# Design review: a minibinder against a Sphingomonas thioredoxin domain-containing protein

The target was a thioredoxin domain-containing protein from Sphingomonas.

Target sequence: MLIPLLLAVVIPASSAQPLSPAEGPLAGPAVVVLWASWCASCQAEIARLPRLAAAAAPLPVRTLAIDPPALARRTLVARGQSVQGAYADGRPPRAVLDQWGGAGSALPVAVALDRNGKVCGRKLGLLGTDQLKQWAARCRK

Starting binder sequence: NELFEFMKERFFKFSESALDQVIEQSKDLSEKDKKEALKPAKKFLVFLFVEFVLTNPENISKEELKEMMERFQEILESF

The two are predicted to dock like this:
């Protein structure tokens, strides 16, 4: 008796994938700024990433698009933004946003990860330098 | 032409909404951080305006461009 192969849908781990081939997996310690191509305030935040990175040092600042990876990459390139330190997940945007920002959350949102990849802080709305300095002191370990 | 007018109105509406969102989403920030968020937001919108114009050259006369630039400047200055 041939039992038909059950549809073994292997659901990939819901981890972020790098948009630059030179990047490794998204790992802490880090500040992770979530964005989408349709989120205007997120685009403005991405435009000021150098200032955010200075305030967050020594934590690296990463971006995580909730768009599909190909769209996220095209968006950054079209806007003259670096793909270094940029990530996308590939799961439905609502699922990514709920995981990182909490259930029912809305963009913009940012998360600080400690060295073990655990959430150390979360901010809804645009990031300020005071918040980033606090995360740099608290979440680098 | 009607599609262009529709897209033009949507662009200006989007631009106003984007700046409103930056103001709202930065309410809890220091005055320095508010200013530092708003300036790049305006710069981003200028980039999008240029992109919009460059992808629609056949619909934009010299007079139309001047009108659009004046309207866009008014939007940026109102924030």
């Amino acid at each position: 008796m041939l039992i038909p192969l059950l549809l073994a849908v292997v659901i990939p781990a819901s981890s972020a994938q790098p948009l630059s081939p030179a990047e490794g997996p998204l790992a802490g310690p880090a500040v992770v700024v979530l964005w989408a191509s349709w989120c205007a305030s997120c685009q403005a935040e991405i435009a000021r990433l150098p200032r955010l990175a200075a305030a967050a040092a020594p934590l690296p600042v990463r971006t995580l698009a909730i768009d599909p990876p190909a769209l996220a990459r095209r968006t950054l390139v079209a806007r003259g933004q670096s793909v270094q330190g940029a990530y996308a997940d590939g799961r439905p945007p609502r699922a990514v946003l709920d995981q990182w920002g909490g259930a029912g959350s809305a963009l913009p949102v940012a998360v600080a990860l400690d060295r073990n990849g655990k959430v150390c802080g979360r901010k809804l709305g645009l990031l300020g330098t005071d918040q980033l300095k606090q995360w740099a002191a608290r979440c680098r370990k | 032409n009607e599609l262009f007018e529709f897209m033009k109105e949507r662009f200006f509406k989007f631009s106003e909404s984007a700046l409103d969102q930056v103001i709202e989403q930065s309410k809890d920030l220091s005055e320095k951080d508010k200013k530092e968020a708003l300036k790049p937001a305006k710069k981003f919108l200028v980039f999008l305006f240029v992109e919009f114009v460059l992808t629609n050259p056949e619909n934009i006369s010299k007079e139309e461009l001047k009108e659009m630039m004046e309207r866009f400047q008014e939007i940026l200055e109102s924030f």

All structures and binding effects were computed predictions, not measurements.

## Helix 2 and the loop leading into it

The Glu51Asp mutant showed essentially unchanged predicted binding. Binder position 51, on helix 2, made no stable contact with the target as either glutamate or aspartate, so shortening the acidic side chain probably had little to disturb. The starting design remained the parent sequence.

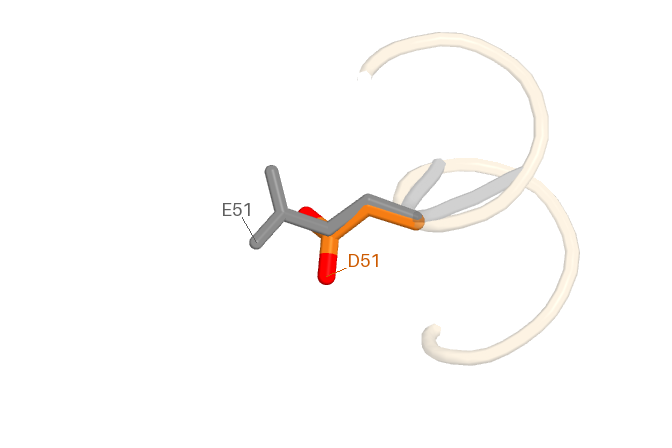
Glu51Asp, with the earlier binder overlaid on the new pose, the old side chain in gray and the new in orange; target residues, blue in close-ups, are too distant to appear here. Here and below, any dashes link polar atoms that lie close in one sampled model; the text counts only contacts that most of the models share.

Introducing Ala37Arg and Ala41Pro sharply lowered predicted binding. In the parent sequence, binder Ala37 rested against target Arg48 and binder Ala41 grazed target Ala44, but the mutant could not be placed reliably on the target. An arginine may have crowded and repelled target Arg48, and a proline may have distorted helix 2. Either could explain the loss, and neither was kept.

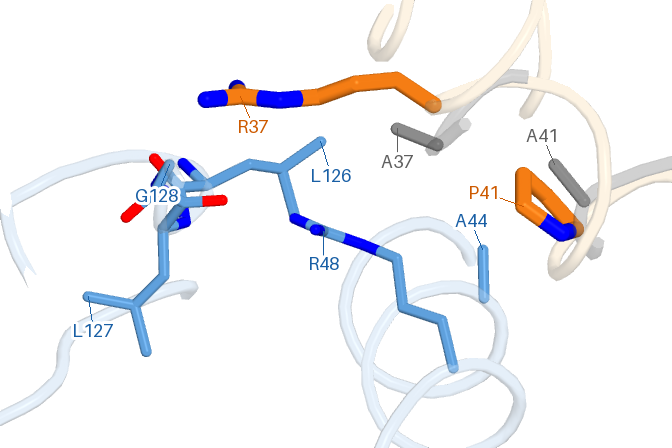
Ala37Arg and Ala41Pro overlaid on the parent pose, with target Ala44, Arg48 and Leu126 to Gly128.

Modelled binding after Lys32Asp and Glu51Asp moved neither up nor down to any clear degree. Binder Lys32, on helix 2, had no lasting target contact, whereas Asp32 brushed target Arg51. Binder position 51 stayed unengaged. The new charge suited an arginine neighbour, but the contact was apparently too marginal to matter, and the parent sequence stood.

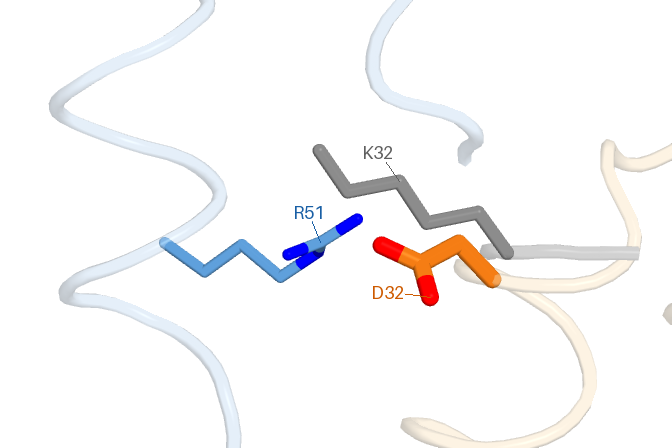
Lys32Asp with target Arg51.

With Gln21Glu and Leu29Pro, predicted binding came out far weaker than for the parent sequence. Binder Gln21, on helix 1, had only skimmed target Ser41, while Leu29 in the binder's loop had lain against target Leu126, Leu127 and Gly128. The mutant had no dependable binding pose and was dropped. Losing the leucine's packing and constraining the loop seemed the likelier cause, although the substitutions were not tested separately.

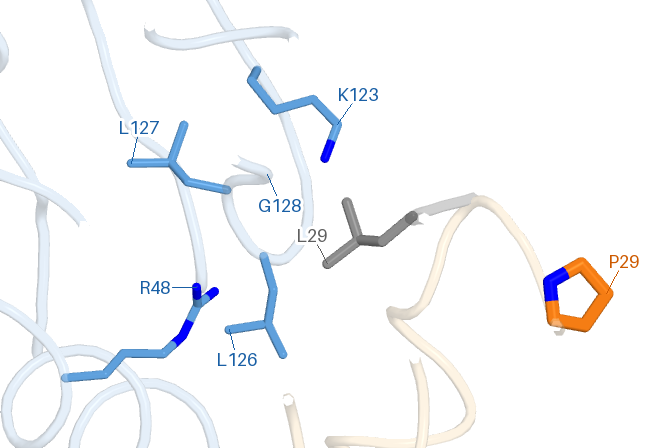
Leu29Pro overlaid on the parent pose, with target Arg48, Lys123 and Leu126 to Gly128.

## Helix 2 opposite target Ala40, Ala44 and Arg79

For Lys32Asp with Phe47Asp, computed binding improved. Binder Asp32 again brushed target Arg51. Binder Phe47 had leaned on target Arg79, while Asp47 held no steady contact. Nearby, binder Pro40 gained packing against target Ala44, and binder Phe44 against target Ala40.

Because Lys32Asp had made little difference in its earlier pairing, Phe47Asp was the more plausible contributor, perhaps because removing the ring let helix 2 settle differently. It was not tested alone, however. Both substitutions entered the parent sequence.

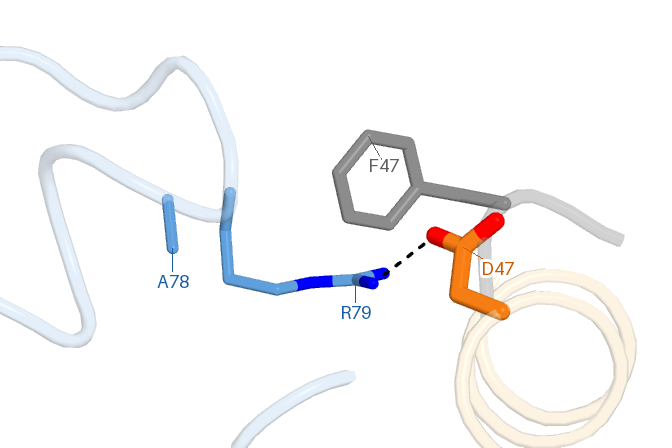
Phe47Asp with target Ala78 and Arg79.

Ala41Leu with Phe44Leu was predicted to be an improvement. Where binder Ala41 had only grazed target Ala44, Leu41 packed against target Ala40. Binder Phe44 had contacted target Ala40, Gln43 and Arg79, and Leu44 retained only the last of these. Shifting nonpolar bulk by one helical turn may have fitted the target's small alanine side chains better. The gain belonged to the pair, and both were carried forward.

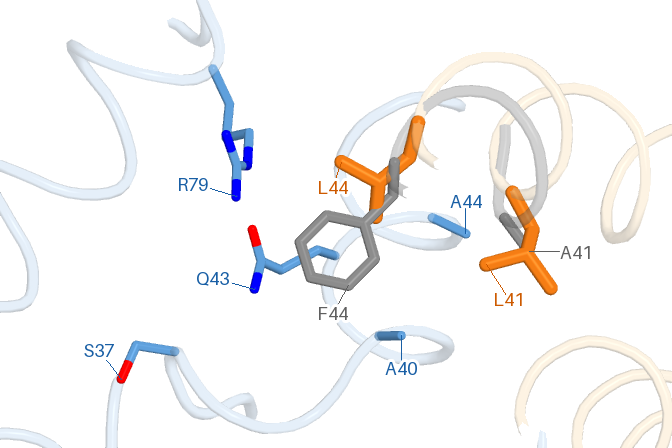
Phe44Leu and Ala41Leu with target Ser37, Ala40, Gln43, Ala44 and Arg79.

The mutant carrying Leu41Ala and Lys43Arg showed reduced predicted binding. Returning binder position 41 to alanine gave up the packing against target Ala40 and left a faint touch on target Ala44. Binder position 43 had no stable target contact as lysine or arginine, which pointed to the lost nonpolar bulk at 41 as the probable cause. The parent sequence was retained.

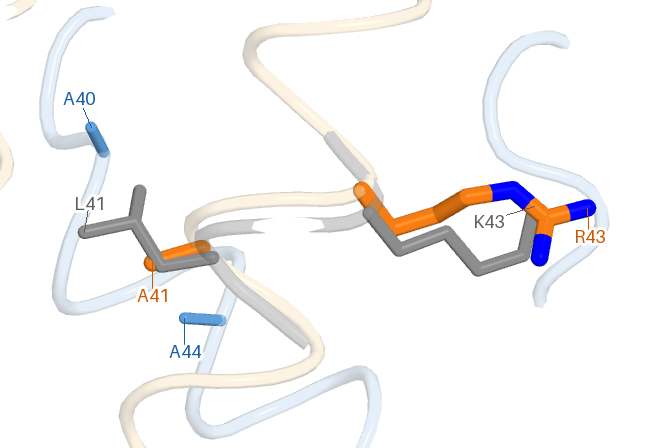
Leu41Ala and Lys43Arg with target Ala40 and Ala44.

Introducing Pro40Ala raised predicted binding by a large margin. Binder Pro40 had sat against target Ala44 and Ala47, and the new alanine sat against target Ala44 and Arg48. The effects spread along the interface: binder Glu36 gained packing and a salt bridge with target Arg48, and binder Phe14 gained contact with target Ala40, while binder Leu44 lost contact with target Arg79.

Proline lacks the amide hydrogen used in helical hydrogen bonds, so alanine probably allowed a more regular helix 2 while staying small enough to fit. This mutant became the parent sequence.

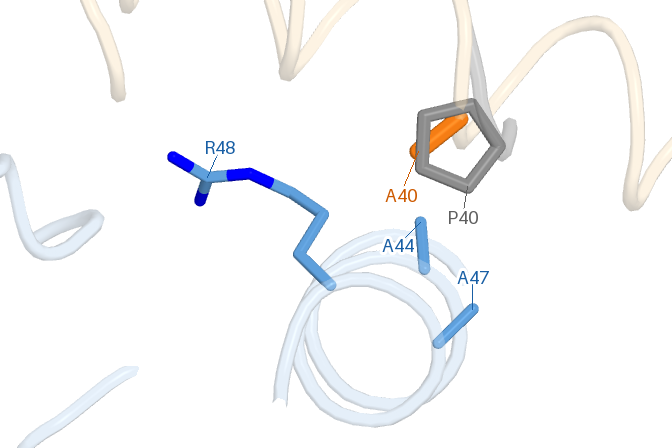
Pro40Ala with target Ala44, Ala47 and Arg48.

## Both helices near target Ser41, Arg51 and Leu126 to Thr129

Modelled binding after Gln25Asn and Glu36Tyr moved downward. On binder helix 1, Asn25 preserved the packing against target Pro108 and Leu126 and the backbone hydrogen bond to Leu126, but lost the glutamine's hydrogen bond to target Ser41. Binder Tyr36 still lay against target Arg48 and Arg51, without the glutamate's salt bridges.

Binder Ala18 and Gln21 picked up contacts with target Ala40 and Ser41 respectively, while binder Leu29, Ala40 and Leu41 each lost some packing. The losses apparently outweighed the gains, though neither substitution could be singled out. Neither was kept.

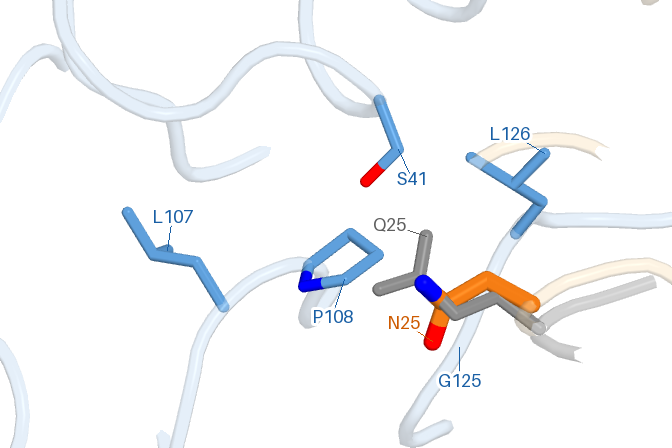
Gln25Asn with target Ser41, Leu107, Pro108, Gly125 and Leu126.

With Val22Asn and Asp33Gln, computed binding came out far weaker than for the parent sequence. Binder Val22 had packed against target Ser41. Binder Asp33 had formed a salt bridge with target Arg51, rested on target Gly128 and Thr129, and hydrogen bonded to that threonine's backbone and side chain. The mutant gave no trustworthy pose and was discarded. A longer, neutral glutamine may have been unable to sustain this network, though the polar substitution at 22 could also have contributed.

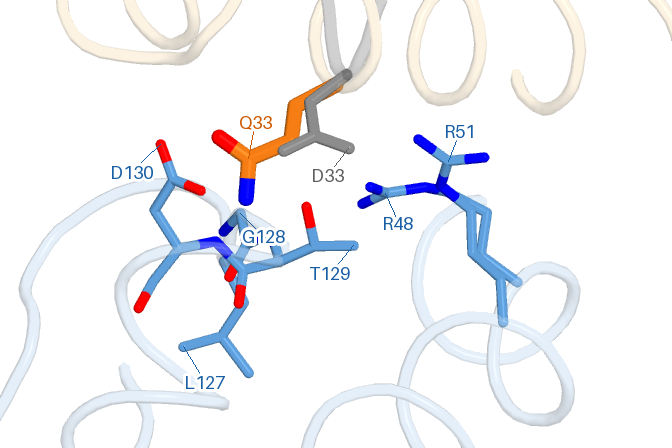
Asp33Gln overlaid on the parent pose, with target Arg48, Arg51 and Leu127 to Asp130.

## Helix 2 along the target's alanines and arginines

For Leu41Phe with Glu51Thr, predicted binding deteriorated. Binder Phe41 contacted target Ala40 and Ala44, as the leucine had. Binder Glu51, which by this stage formed a salt bridge with target Arg79, gave way to an unengaged threonine. Binder Ala40 also lost its packing against target Ala44 and Arg48, and binder Gln25 traded its hydrogen bond to target Ser41 for simple contact. The ring may have wedged the helices apart, the lost charge pair may have mattered, or both. The mutant was set aside.

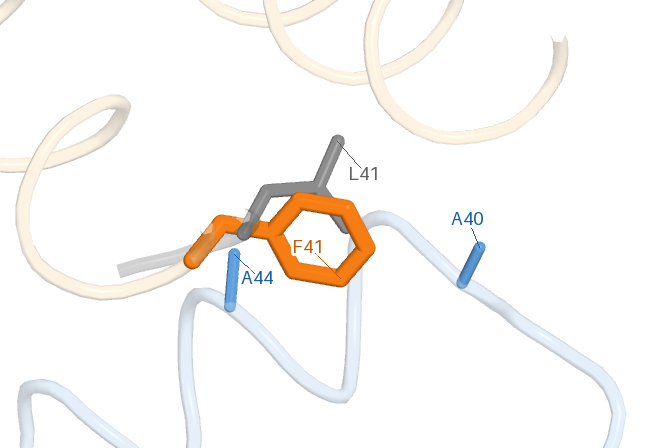
Leu41Phe with target Ala40 and Ala44.

Ala40Val was a predicted setback. The valine kept the alanine's contacts with target Ala44 and Arg48 and also reached target Ala47, but binder Leu41 and Leu44 both lost contact with target Ala40. A branched side chain probably held helix 2 off the target at a point of close approach, and valine also suits helices less well than alanine. The parent sequence kept its alanine.

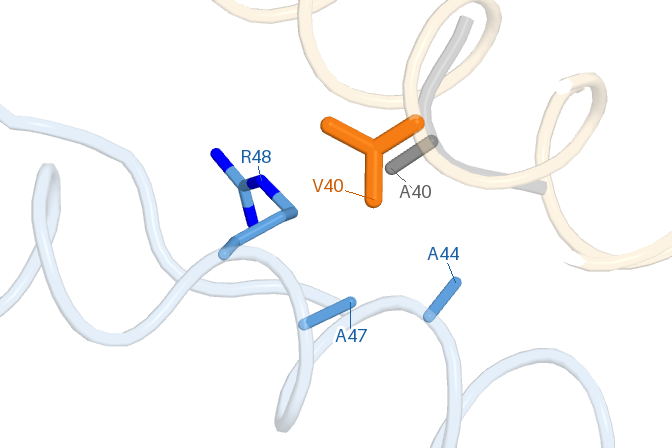
Ala40Val with target Ala44, Ala47 and Arg48.

The Leu41Val mutant showed about the same modelled binding as the parent sequence. Binder Val41 still packed against target Ala44 but no longer reached target Ala40. That particular contact therefore seemed dispensable, provided the side chain was large enough to rest firmly on the target helix. Leu41 stayed in place.

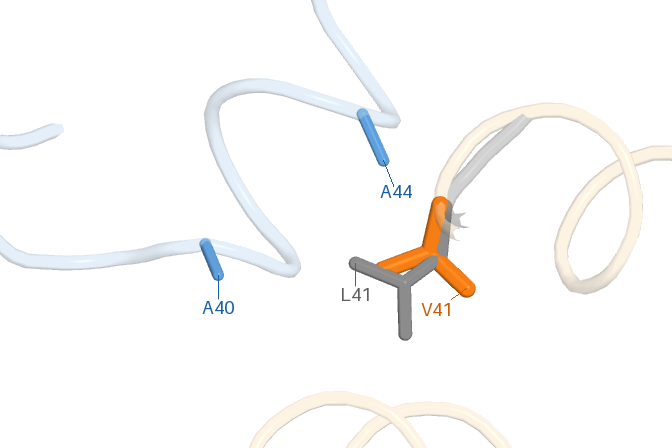
Leu41Val with target Ala40 and Ala44.

Introducing Val22Phe and Glu36His left predicted binding roughly intact. Binder position 22 shifted its packing from target Ser41 to target Leu126. Binder His36 stayed against target Arg48 and Arg51, with a hydrogen bond to Arg48 in place of the salt bridges, and binder Leu29 lost contact with target Gly128. The new hydrogen bond and aromatic packing may have offset the losses, or the salt bridges may have contributed little. The parent sequence was unchanged.

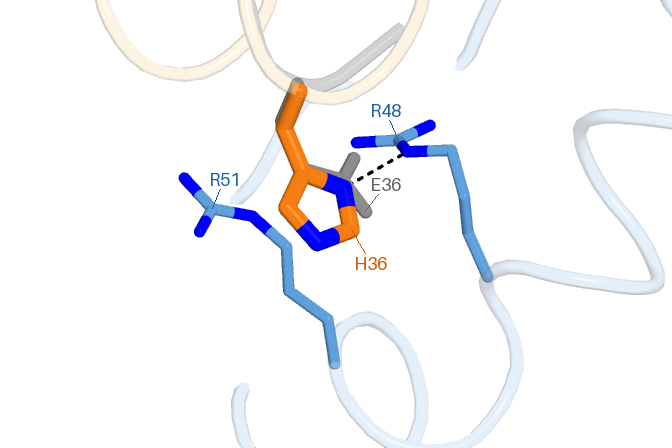
Glu36His with target Arg48 and Arg51.

Computed binding after Leu41Ala and Glu51Asp moved downward. Binder Asp51 preserved the salt bridge with target Arg79. Binder Ala41, however, only grazed target Ala44, where leucine had packed against target Ala40 and Ala44, and binder Ala40 also lost contact with target Ala44. Together with the earlier Leu41Ala mutant, this suggested that alanine was too small at position 41. Neither substitution was adopted.

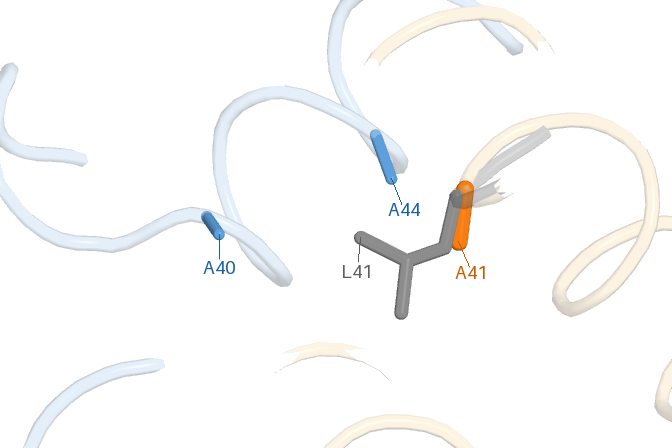
Leu41Ala with target Ala40 and Ala44.

With Glu36Trp and Leu48Asp, predicted binding came out weaker than for the parent sequence. Binder Trp36 kept only the packing against target Arg51, losing the salt bridges and the contact with target Arg48. Binder Asp48 formed a salt bridge with target Arg79, which the leucine had scarcely touched, but binder Glu51 lost its own bridge to that arginine.

Elsewhere, binder Asp32 paired with target Arg51, binder Ala37 left target Arg48, and binder Leu44 moved from target Ala40 to Arg79. The new charge pairs apparently did not make up for the disruption along helix 2, and the mutant was dropped.

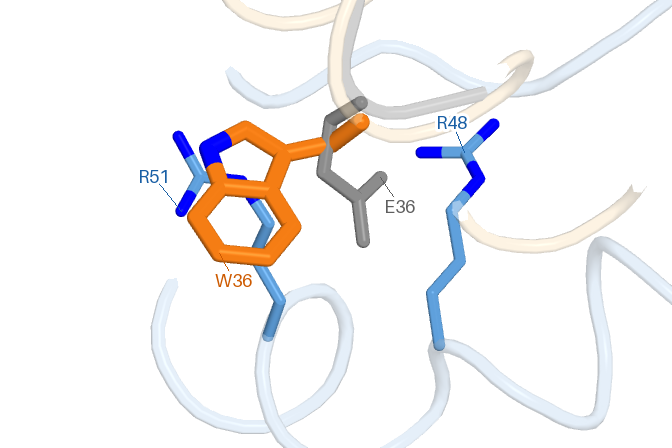
Glu36Trp with target Arg48 and Arg51.

For Asp47Thr, modelled binding persisted essentially unchanged. Binder Asp47 made only glancing contact with target Arg79, and Thr47 had no stable contact. A negative charge thus seemed unnecessary here, consistent with the earlier gain owing more to the removal of phenylalanine than to the arrival of aspartate. The parent sequence retained Asp47.

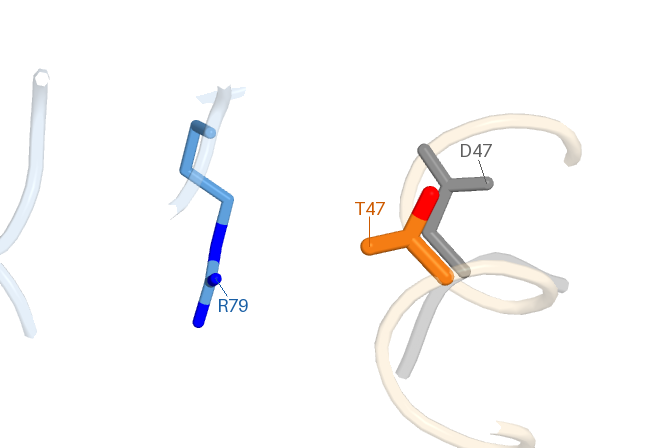
Asp47Thr with target Arg79.

## The binder loop and target Lys123

Asp28Leu was predicted to be a setback. Asp28, in the binder's loop, had formed a salt bridge with target Lys123, whereas leucine found no lasting partner. With no other substitution present, the loss of that charge pair was the simplest explanation. The aspartate was kept.

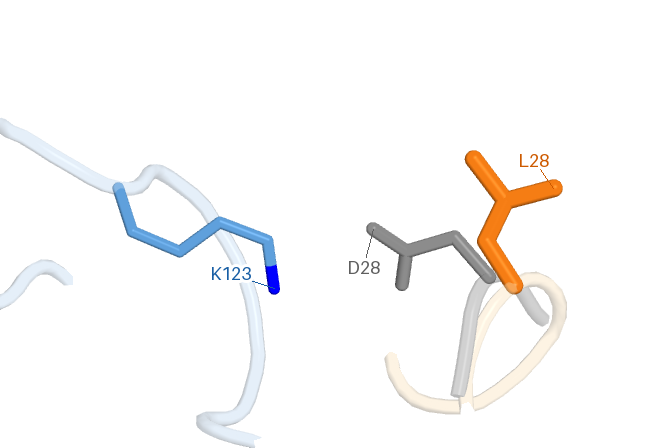
Asp28Leu with target Lys123.

## The interface as a whole

The best design was the parent sequence established by Pro40Ala, which also carried Lys32Asp, Ala41Leu, Phe44Leu and Phe47Asp. Its predicted binding was far better than that of the starting design, and its interface was modelled with confidence.

Final binder sequence: NELFEFMKERFFKFSESALDQVIEQSKDLSEDDKKEALKALKKLLVDLFVEFVLTNPENISKEELKEMMERFQEILESF

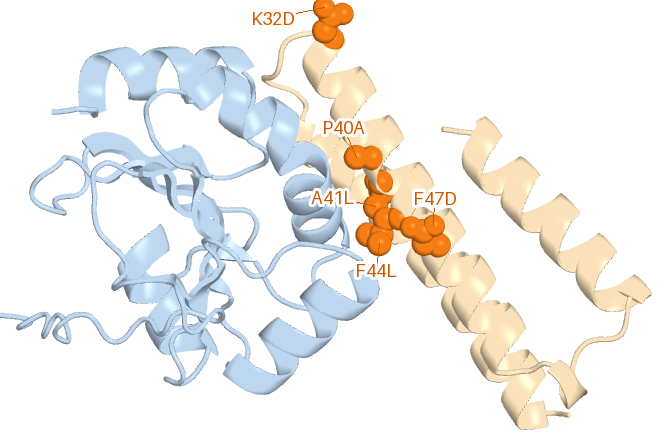
The final complex, with the target in pale blue, the binder in pale orange and the side chains that differ from the start as orange spheres.

Against the target helix bearing Ala40, Ala44 and Arg48, the predictions favored a closely fitting binder helix with modest nonpolar side chains. Binder position 40 gave the clearest evidence, with alanine preferred to both proline and valine. Position 41 suited leucine or valine, while mutants carrying alanine, phenylalanine or proline there fared worse, each alongside another substitution. Binder Ala37 and Leu44 completed this face, with Phe14 and Val22 on helix 1 covering target Ala40 and Ser41. Binder position 47 accepted either aspartate or threonine.

Around that core, the predictions favored acidic and hydrogen-bonding partners: binder Asp28 for target Lys123, binder Asp33 for target Arg51 and Thr129, binder Glu36 for target Arg48 and Arg51, and binder Glu51 for target Arg79. Only the benefit of Asp28 was isolated, and histidine at 36 was tolerated alongside Val22Phe. Binder Gln25 and Leu29 held the target loop around Leu126.

The predictions argued against proline in the contacting stretch of helix 2, extra bulk at binder position 40 and a nonpolar replacement for Asp28. On the less direct evidence of paired substitutions, they also disfavored proline at binder position 29, glutamine at 33, tyrosine or tryptophan at 36, and arginine at 37.